Engineer: The target is the ferredoxin subunit of a non-heme iron oxygenase from the Microgenomates group, possibly one domain of it. The binder is a nanobody of 124 residues, and both chains are numbered straight along the sequence shown, not by an antibody scheme.

Target sequence: MGEFVKVGKISEVTNGKMKVFNIGGKQIAIANIDGEYLAFDDACTHAQCSLAGGMLDGHTLTCYCHGAQFDIKTGKVLAPPAPSPISIYKVKVEGEDIFIEI

Starting binder: QVQLVESGGGLVQAGGSLRLSCAASRRIDSFLAMAWFRQAPGKEREFVAKIIIFLGKTTYGDSVKGRFTISRDKGKNTVYLQMDSLKPEDTAVYYCAAVSIGVVGTREEYYDYWGQGTQVTVSS

Predicted starting complex, target first:
Amino acid sequence: MGEFVKVGKISEVTNGKMKVFNIGGKQIAIANIDGEYLAFDDACTHAQCSLAGGMLDGHTLTCYCHGAQFDIKTGKVLAPPAPSPISIYKVKVEGEDIFIEI
Amino acid sequence: QVQLVESGGGLVQAGGSLRLSCAASRRIDSFLAMAWFRQAPGKEREFVAKIIIFLGKTTYGDSVKGRFTISRDKGKNTVYLQMDSLKPEDTAVYYCAAVSIGVVGTREEYYDYWGQGTQVTVSS
Repeated sequence: MGEFVKVGKISEVTNGKMKVFNIGGKQIAIANIDGEYLAFDDACTHAQCSLAGGMLDGHTLTCYCHGAQFDIKTGKVLAPPAPSPISIYKVKVEGEDIFIEI
Repeated sequence: QVQLVESGGGLVQAGGSLRLSCAASRRIDSFLAMAWFRQAPGKEREFVAKIIIFLGKTTYGDSVKGRFTISRDKGKNTVYLQMDSLKPEDTAVYYCAAVSIGVVGTREEYYDYWGQGTQVTVSS
């Protein structure tokens, strides 16, 4: 399994923003922080709320629904009520294209 | 459509205090963060302070820590910057900024909405 799949263009995820992509039935969020692209499961492990709609301060993501927090570099839970980590995906940018490793 | 209007600038002696206000045209609890930036003549715009609206968590630039305090009043749709122990180096146009979605931080590129600025002049 370690195949890079094209998910979109860098123009779709401008600096300081996050966007959800549907890749093989999975909802994966991609954030752009000063040219660093980070990809993670969009569903909060507590209640399935969209993490791309949350707040990103550094690498700390706060879920909008109940305030669960995750480190988007490692997937670790940083604050309750989320019971488990989220998956993180490797990102590769080639030219204008964003790829993630599924 | 968002408007941010700064007020409270002016001339003050070194060691003095000023309080800046930033009034928003919509409820500030719809923003993730609001911030103050400043720009001195011939310099790039510099981060001063931010506040995460729903948490009340504050962050300050190194040059103003301990002297400036950012706060919010949701009922008045206003963010404040209390500036104490002012120095001539604090002379600048002060800008209010806000962001409603995405990354919050200290870079001006993260902020989507900006006021027109208010001049602060600190005399020696």

Engineer: How does the starting design sit?

Analyst: Every structure and ranking here comes out of computer models, and no experiment has checked any of them. In the modelled complex, the binder covers target residues 15–18, 33–34 and 52–58. Binder L32, I52, F54 and V104 gather on the target's M55. Three charged pairs surround that patch: binder K50 with target D57, R107 with D34, and D112 with K17. CDR3 also runs its backbone along the target, with G102 and V104 hydrogen-bonding to the backbone of L56, V103 to that of G16, and I101 to K17. Y110 lies on G16 and hydrogen-bonds to D34.

Engineer: Start with R107K. What does R107 do, and does lysine manage the same?

Analyst: R107, in CDR3, rests against target D34 and forms a salt bridge with it. The mutant ranks level with the parent, so the parent stays as it is. K107 keeps both the contact and the salt bridge. Probably the positive charge is what matters here, and either basic residue supplies it.

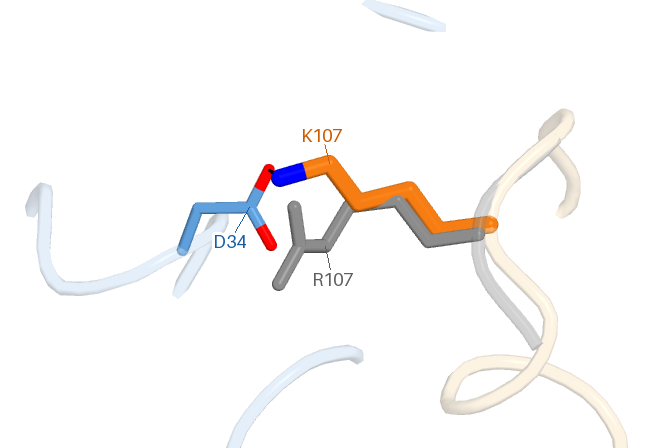
R107K beside target D34, with the old side chain in gray, the new one in orange and the target in blue. In every panel, a dashed line is a polar contact in that particular model; the text follows the consensus of the predictions, so the two can differ.

Engineer: Next, three swaps together: L32Y/K50N/R107L. What is at stake?

Analyst: L32 in CDR1 covers target M55, K50 in CDR2 pairs with D57, and R107 pairs with D34. This mutant ranks far lower, and the parent is kept. The model finds no dependable placement for it, so there are no new contacts to read. K50N and R107L together remove two positive charges that face target acids, which is a likely part of the trouble, though the three swaps can't be separated.

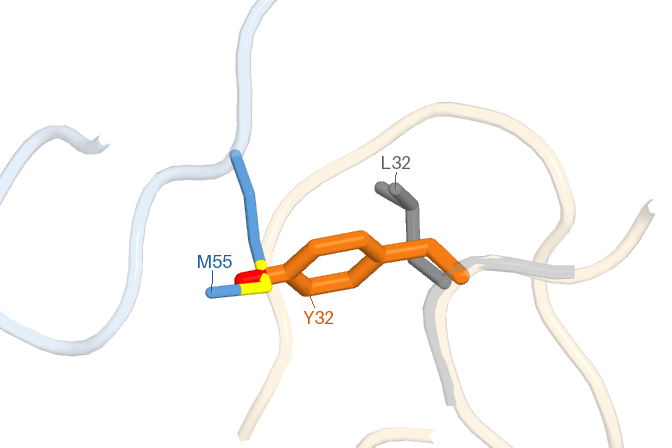
L32Y near target M55, with the variant laid onto the earlier design's pose.

Engineer: G102E is a single swap. Glycine has no side chain, so what does it contribute?

Analyst: Its backbone, which hydrogen-bonds to the backbone of target L56 in the middle of CDR3. With glutamate there, the mutant ranks far lower and the parent stands. The predicted binding mode is lost. A likely reason is that a long, charged side chain has little room where the two backbones run so close.

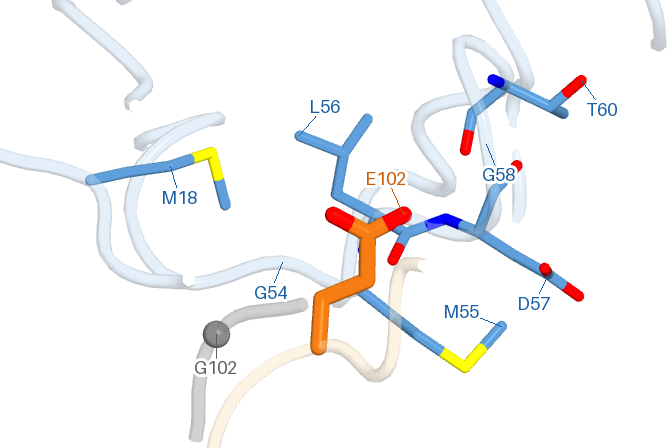
G102E among target residues M55, L56, D57 and G58, with the variant laid onto the earlier design's pose.

Engineer: Now L32D/Y110R/D112L. Which contacts do these replace?

Analyst: L32 lies on M55, Y110 lies on G16 and hydrogen-bonds to D34, and D112 forms a salt bridge with K17. Ranking puts this mutant far lower, so none of the swaps is carried forward. No reliable interface comes out of the model. L32D puts a charge against apolar M55 and D112L takes away the partner of K17; either could hurt, and the combination doesn't say which does.

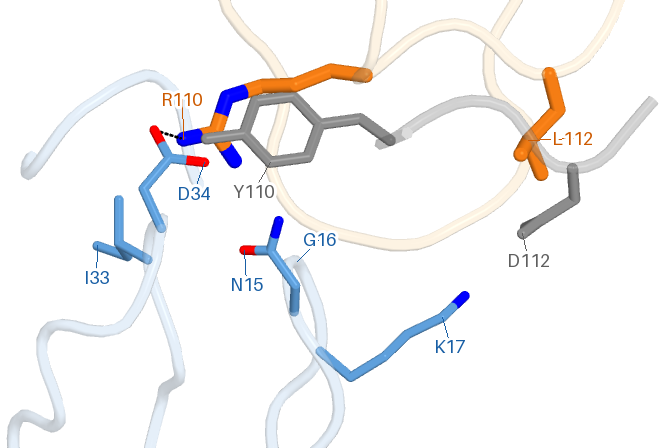
Y110R and D112L near target residues G16, K17 and D34.

Engineer: K50R/F54N/Y110K touches both CDR2 and CDR3. What do the old residues hold?

Analyst: K50 pairs with target D57, F54 covers M55, and Y110 contacts G16 and D34. The mutant ranks far lower and the parent remains. Again the model gives no trustworthy placement. K50R keeps its charge, so suspicion falls more on F54N, which trades a large aromatic ring for a small polar group over M55, or on Y110K, which gives up another ring. That remains an inference.

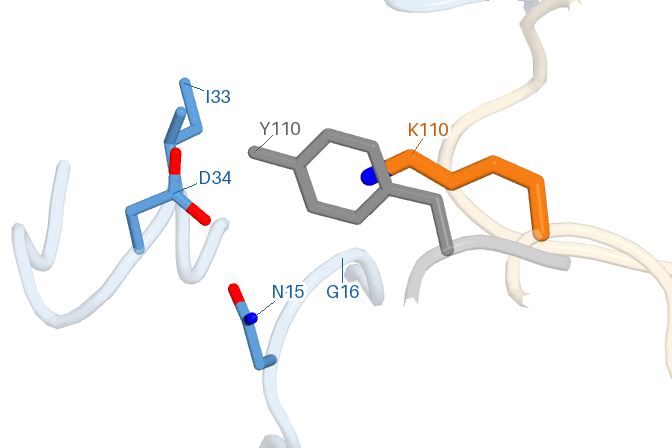
Y110K near target residues G16 and D34.

Engineer: V103L seems a modest swap, one apolar residue for another. What does V103 touch?

Analyst: It lies against target G16 and L56, and its backbone hydrogen-bonds to that of G16. The mutant ranks lower, though not by the widest margin, and the parent is unchanged. No clear set of contacts replaces the old one. Leucine is bulkier than valine, so the likely problem is space rather than polarity.

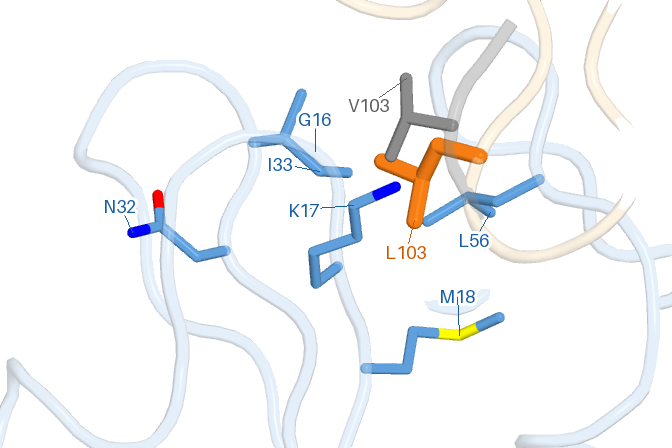
V103L near target residues G16 and L56.

Engineer: K50R on its own now. Does arginine do anything lysine doesn't?

Analyst: K50 forms the salt bridge with target D57. The mutant ranks higher and becomes the new parent, so R50 is carried forward. The listed contact is the same salt bridge. Arginine's broader charged group may suit the aspartate better, but the contacts alone don't show why it gains. It also means K50R by itself is not what sinks K50R/F54N/Y110K.

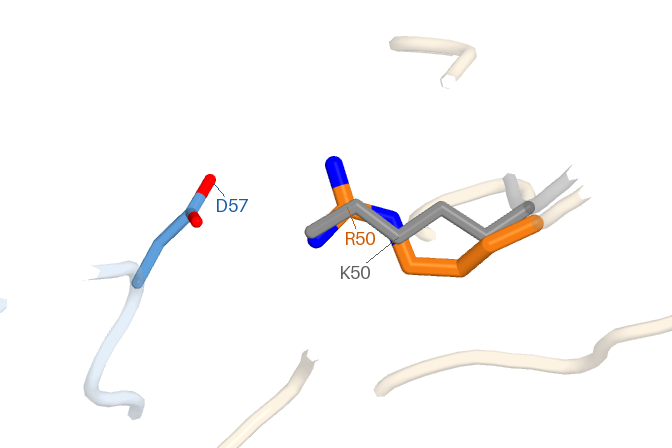
K50R facing target D57.

Engineer: On that parent, I52M/V104N/R107N. What are the three doing beforehand?

Analyst: I52 covers M55. V104 covers M55 and D57 and shares a backbone hydrogen bond with L56. R107 pairs with D34. The mutant ranks lower, and the parent with R50 stays. The binder shifts on the target: M52 still reaches M55 and adds T62, while N104 and N107 keep only faint contact with their old partners. R50 now touches M55, and binder L55 reaches Y64 and H66, but F54 leaves M55, binder K57 loses its salt bridge with target D57, and I101 loses its hydrogen bond to K17. Giving up an apolar side chain at 104 and a charge at 107 plausibly loosens the original fit, though neither is tested alone.

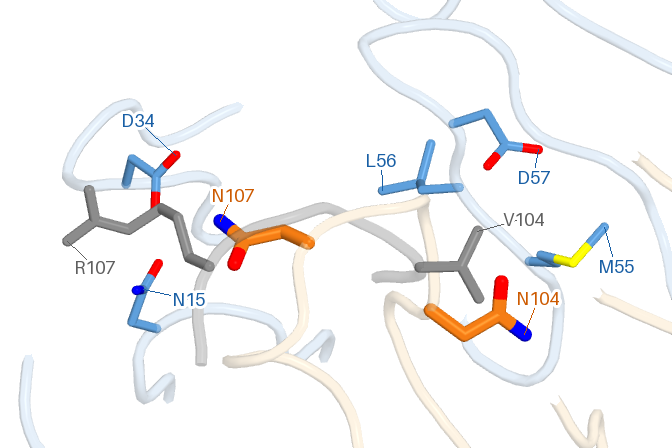
V104N and R107N near target residues D34, M55, L56 and D57.

Engineer: F54L/G102Y/Y110E next. What do these positions offer in the parent?

Analyst: F54 sits over M55, G102 pairs its backbone with L56, and Y110 contacts G16 and D34. This one ranks far lower, leaving the parent in place. The model can't place it with any assurance. Y110E would set an acid near target D34, where like charges repel, and G102Y puts a big ring where there was no side chain. Both are plausible causes, and neither is isolated.

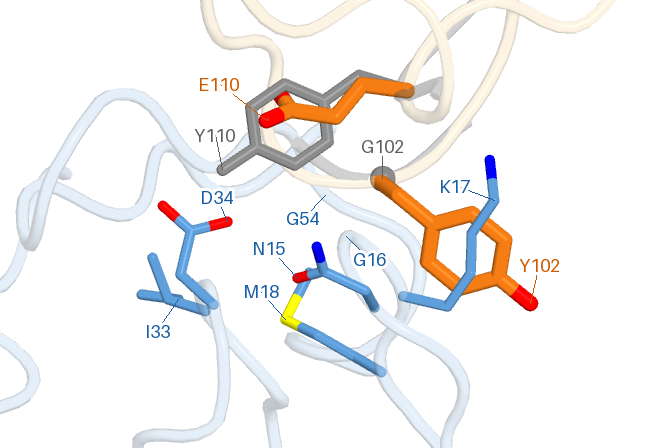
G102Y and Y110E near target residues G16, D34 and G54, with the variant laid onto the earlier design's pose.

Engineer: G105F puts a phenylalanine where the parent has no steady target contact. Is that free space?

Analyst: Not according to the prediction: the mutant ranks far lower, and the parent keeps G105. No dependable contacts emerge for F105. The ring may not fit the loop as it stands, but with no contact at G105 to compare, the cause stays open.

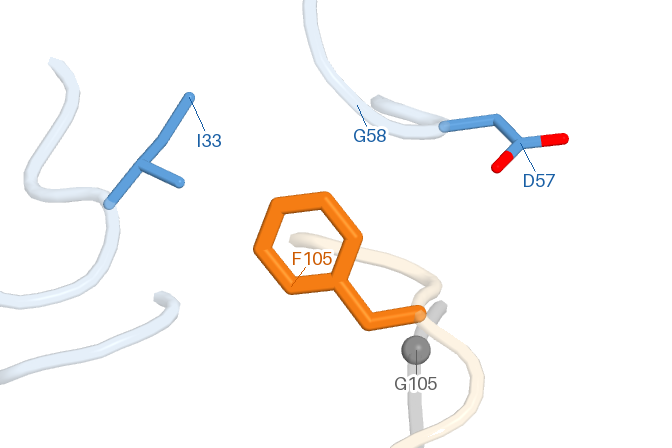
G105F near target residues I33, D57 and G58.

Engineer: V103 comes up again, this time as V103N. What happens when it turns polar?

Analyst: V103 lies on G16 and L56 and shares a backbone hydrogen bond with G16. The mutant ranks level with the parent, and V103 is kept. N103 holds all of those contacts, while Y110 gains contact with N15 and a backbone hydrogen bond to K17. Asparagine is close to valine in size, which fits the idea that this spot limits bulk more than it demands an apolar group.

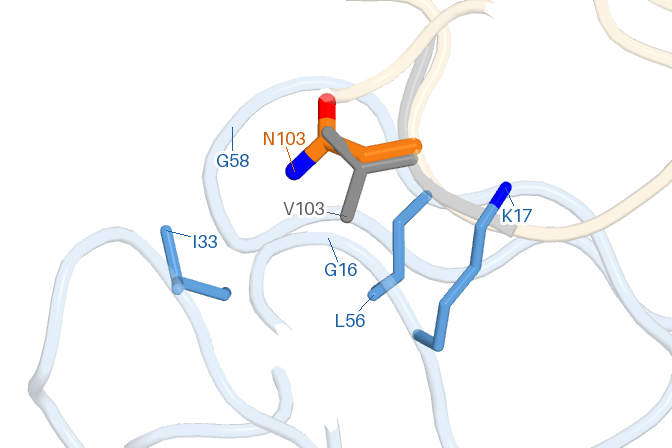
V103N near target residues G16, L56 and G58.

Engineer: R50K/I101R/R107G, then. Lysine returns at 50, with two more swaps in CDR3.

Analyst: R50 pairs with D57, I101 hydrogen-bonds to K17 through its backbone, and R107 pairs with D34. The mutant ranks far lower and the parent holds. Its predicted interface is too uncertain to read. I101R brings a positive charge near target K17 and R107G deletes the charge facing D34, so both look unfavorable, but the swaps come as a group.

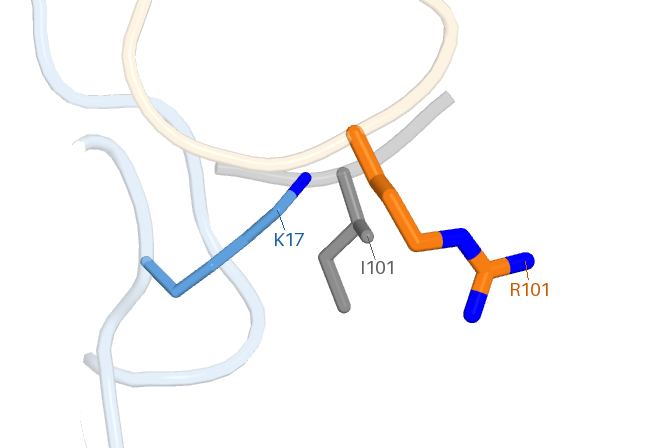
I101R near target K17.

Engineer: D112Y is a clean single swap. What does D112 supply?

Analyst: A negative charge, held in a salt bridge with target K17. Without it the mutant ranks far lower, so D112 stays. The model no longer gives a dependable arrangement. Tyrosine is larger and carries no charge to answer the lysine, and the missing salt bridge is the simplest explanation.

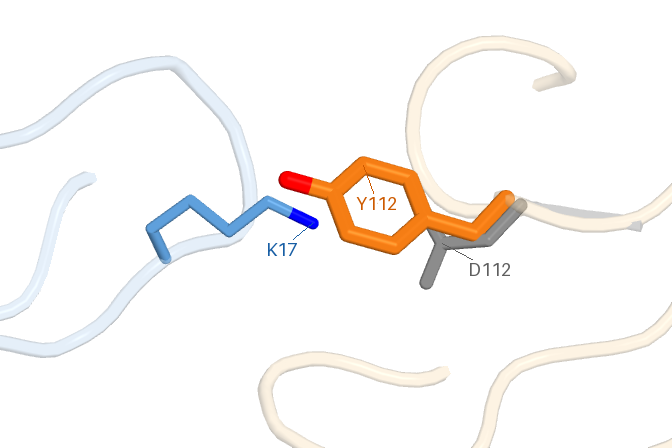
D112Y near target K17.

Engineer: L32G/F54I/V103F changes three apolar positions at once. What do they cover?

Analyst: L32 and F54 both lie on M55, and V103 on G16 and L56. The mutant ranks far lower, and nothing is carried forward. No firm contacts come through. L32G strips away the side chain over M55, while V103F adds bulk at a position where leucine alone already ranks lower. Size is the likely theme, with the blame still shared.

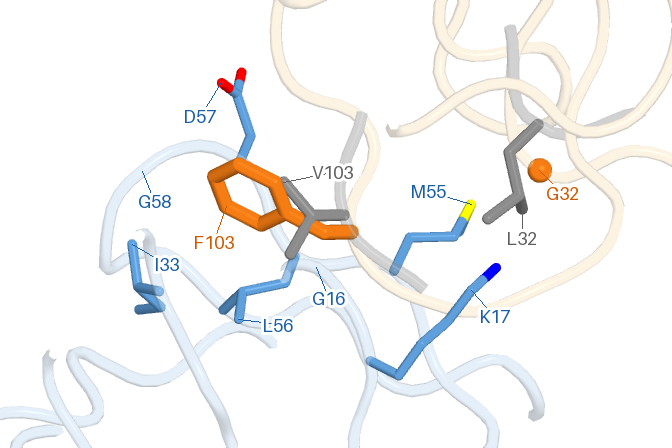
L32G and V103F near target residues G16, M55 and L56.

Engineer: Now I101F/V103N/G105F, which includes two swaps already seen singly.

Analyst: In the parent, I101 offers a backbone hydrogen bond to K17, V103 contacts G16 and L56, and G105 touches nothing steadily. The mutant ranks higher, and all three swaps enter the new parent. F101 keeps its hydrogen bond and now lies against K17. N103 keeps its contacts and adds a side-chain hydrogen bond to the backbone of G58. F105 lands on D57 and G58, and Y110 touches N15. In exchange, binder K57 loses its salt bridge with target D57, and R107 keeps its salt bridge with D34 but not its closer packing. The two rings probably add contact area. Since G105F alone ranks far lower, its value seems to depend on its neighbors, and the contacts don't explain how.

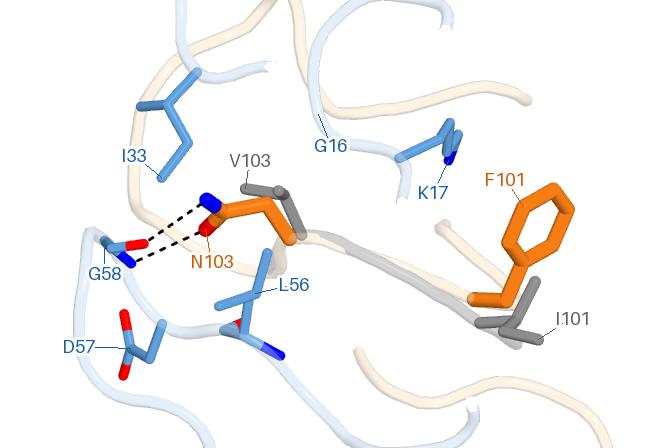
I101F and V103N near target residues G16, K17, L56 and G58.

Engineer: From there, I52V/F101R/N103V. What is being traded?

Analyst: I52 covers M55, F101 lies on K17, and N103 holds G16, L56 and G58. The mutant ranks far lower, and the parent keeps its three new residues. The model offers no settled interface. F101R swaps a ring for a positive charge beside target K17, which is the likeliest fault. N103V would also lose the side-chain hydrogen bond to G58, and I52V trims the cover over M55.

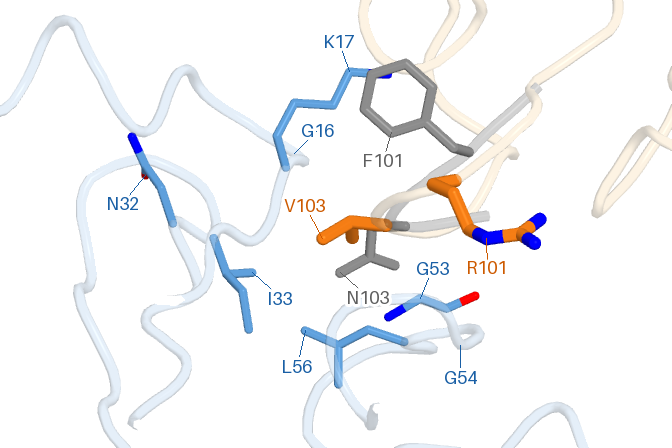
F101R and N103V near target residues G16, K17, G53 and L56.

Engineer: D29S/L32M/R107K: two swaps in CDR1 and the lysine again at 107.

Analyst: D29 has no steady contact, L32 covers M55, and R107 pairs with D34. The mutant ranks higher and becomes the parent, with S29, M32 and K107 carried forward. M32 still covers M55, K107 keeps the salt bridge, S29 stays clear of the target, and F101 moves its packing from K17 to G53. Methionine's flexible apolar chain should suit M55, but the listed contacts barely change and the gain can't be pinned on one swap.

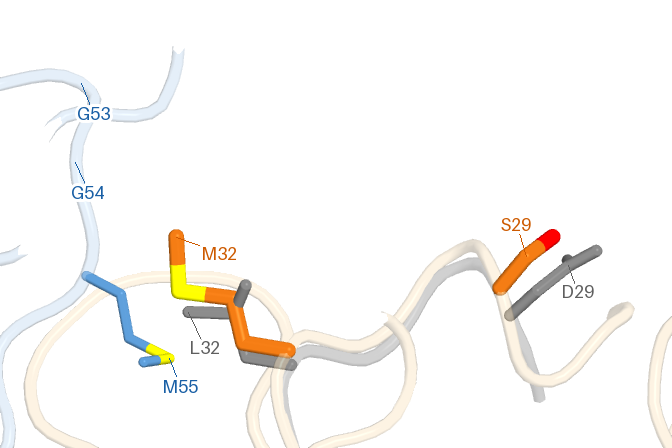
D29S and L32M near target residues G53, G54 and M55.

Engineer: R50S/V99I/G102A. The last two are small changes in size.

Analyst: R50 pairs with D57, V99 only grazes K17, and G102 shares its backbone hydrogen bond with L56. The mutant ranks far lower, and the parent is retained. The binding mode isn't predicted with any confidence. R50S removes the charge that answers D57, a likely contributor. G102A adds just a methyl group, so whether it does harm on its own remains open.

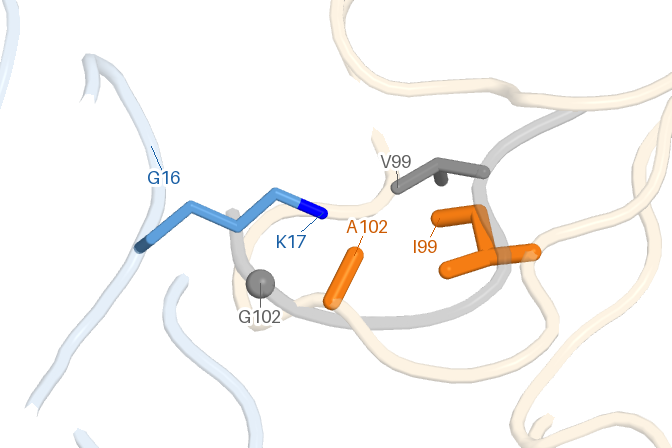
V99I and G102A near target residues G16 and K17.

Engineer: And F101D? An acid near K17 sounds reasonable.

Analyst: F101 lies on G53 and hydrogen-bonds to K17 through its backbone. Even so, the mutant ranks far lower, and the parent keeps F101. No reliable contacts form. Whatever D101 might offer K17, it gives up a large apolar ring, and that loss is the likelier reason.

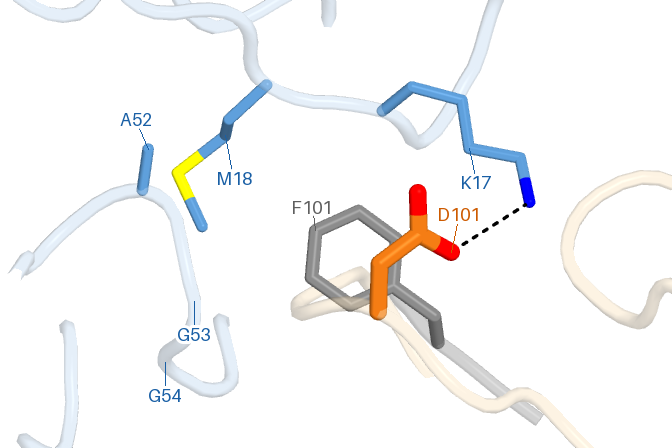
F101D near target residues K17, A52, G53 and G54.

Engineer: So which design stands as the overall best?

Analyst: The parent from D29S/L32M/R107K, which carries D29S, L32M, K50R, I101F, V103N, G105F and R107K relative to the start. It ranks far higher than the starting design, and its predicted interface is held with moderate confidence.

Final binder: QVQLVESGGGLVQAGGSLRLSCAASRRISSFMAMAWFRQAPGKEREFVARIIIFLGKTTYGDSVKGRFTISRDKGKNTVYLQMDSLKPEDTAVYYCAAVSFGNVFTKEEYYDYWGQGTQVTVSS

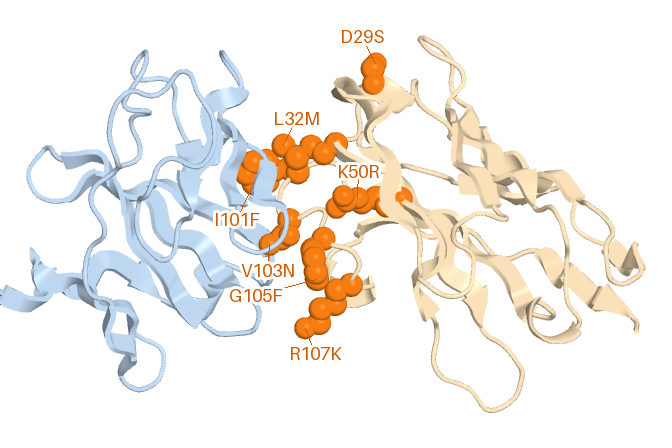
The whole final complex, with the target in pale blue, the binder in pale orange and the side chains that differ from the start as orange spheres.

Engineer: What does this target want from a binder?

Analyst: The predictions favor an apolar cluster over target M55, ringed by matched charges. At 32, leucine and methionine both serve; tyrosine, aspartate and glycine appear only in mutants that rank far lower. I52, F54 and V104 are best left apolar, although no swap there is tested alone.

For charges, position 50 should be basic to meet D57, with arginine ranking above lysine. Position 107 should also be basic, to meet D34, and arginine and lysine rank level there. D112 should stay acidic for K17, since its loss alone ranks far lower.

Along CDR3, G102 is best kept: glutamate alone ranks far lower, and tyrosine and alanine fail in company. Position 103 favors something compact, with asparagine level with valine by itself and leucine lower. Position 101 favors a large apolar residue: phenylalanine sits in the best design, aspartate alone ranks far lower, and arginine fails in both combinations that include it. Y110 is worth keeping for G16 and D34, but its replacements by arginine, lysine and glutamate always come with other swaps.

The caution is G105F, which ranks far lower alone yet belongs to a combination that ranks higher. A swap's value here can depend on its neighbors, so a poor result in one parent doesn't rule it out in another.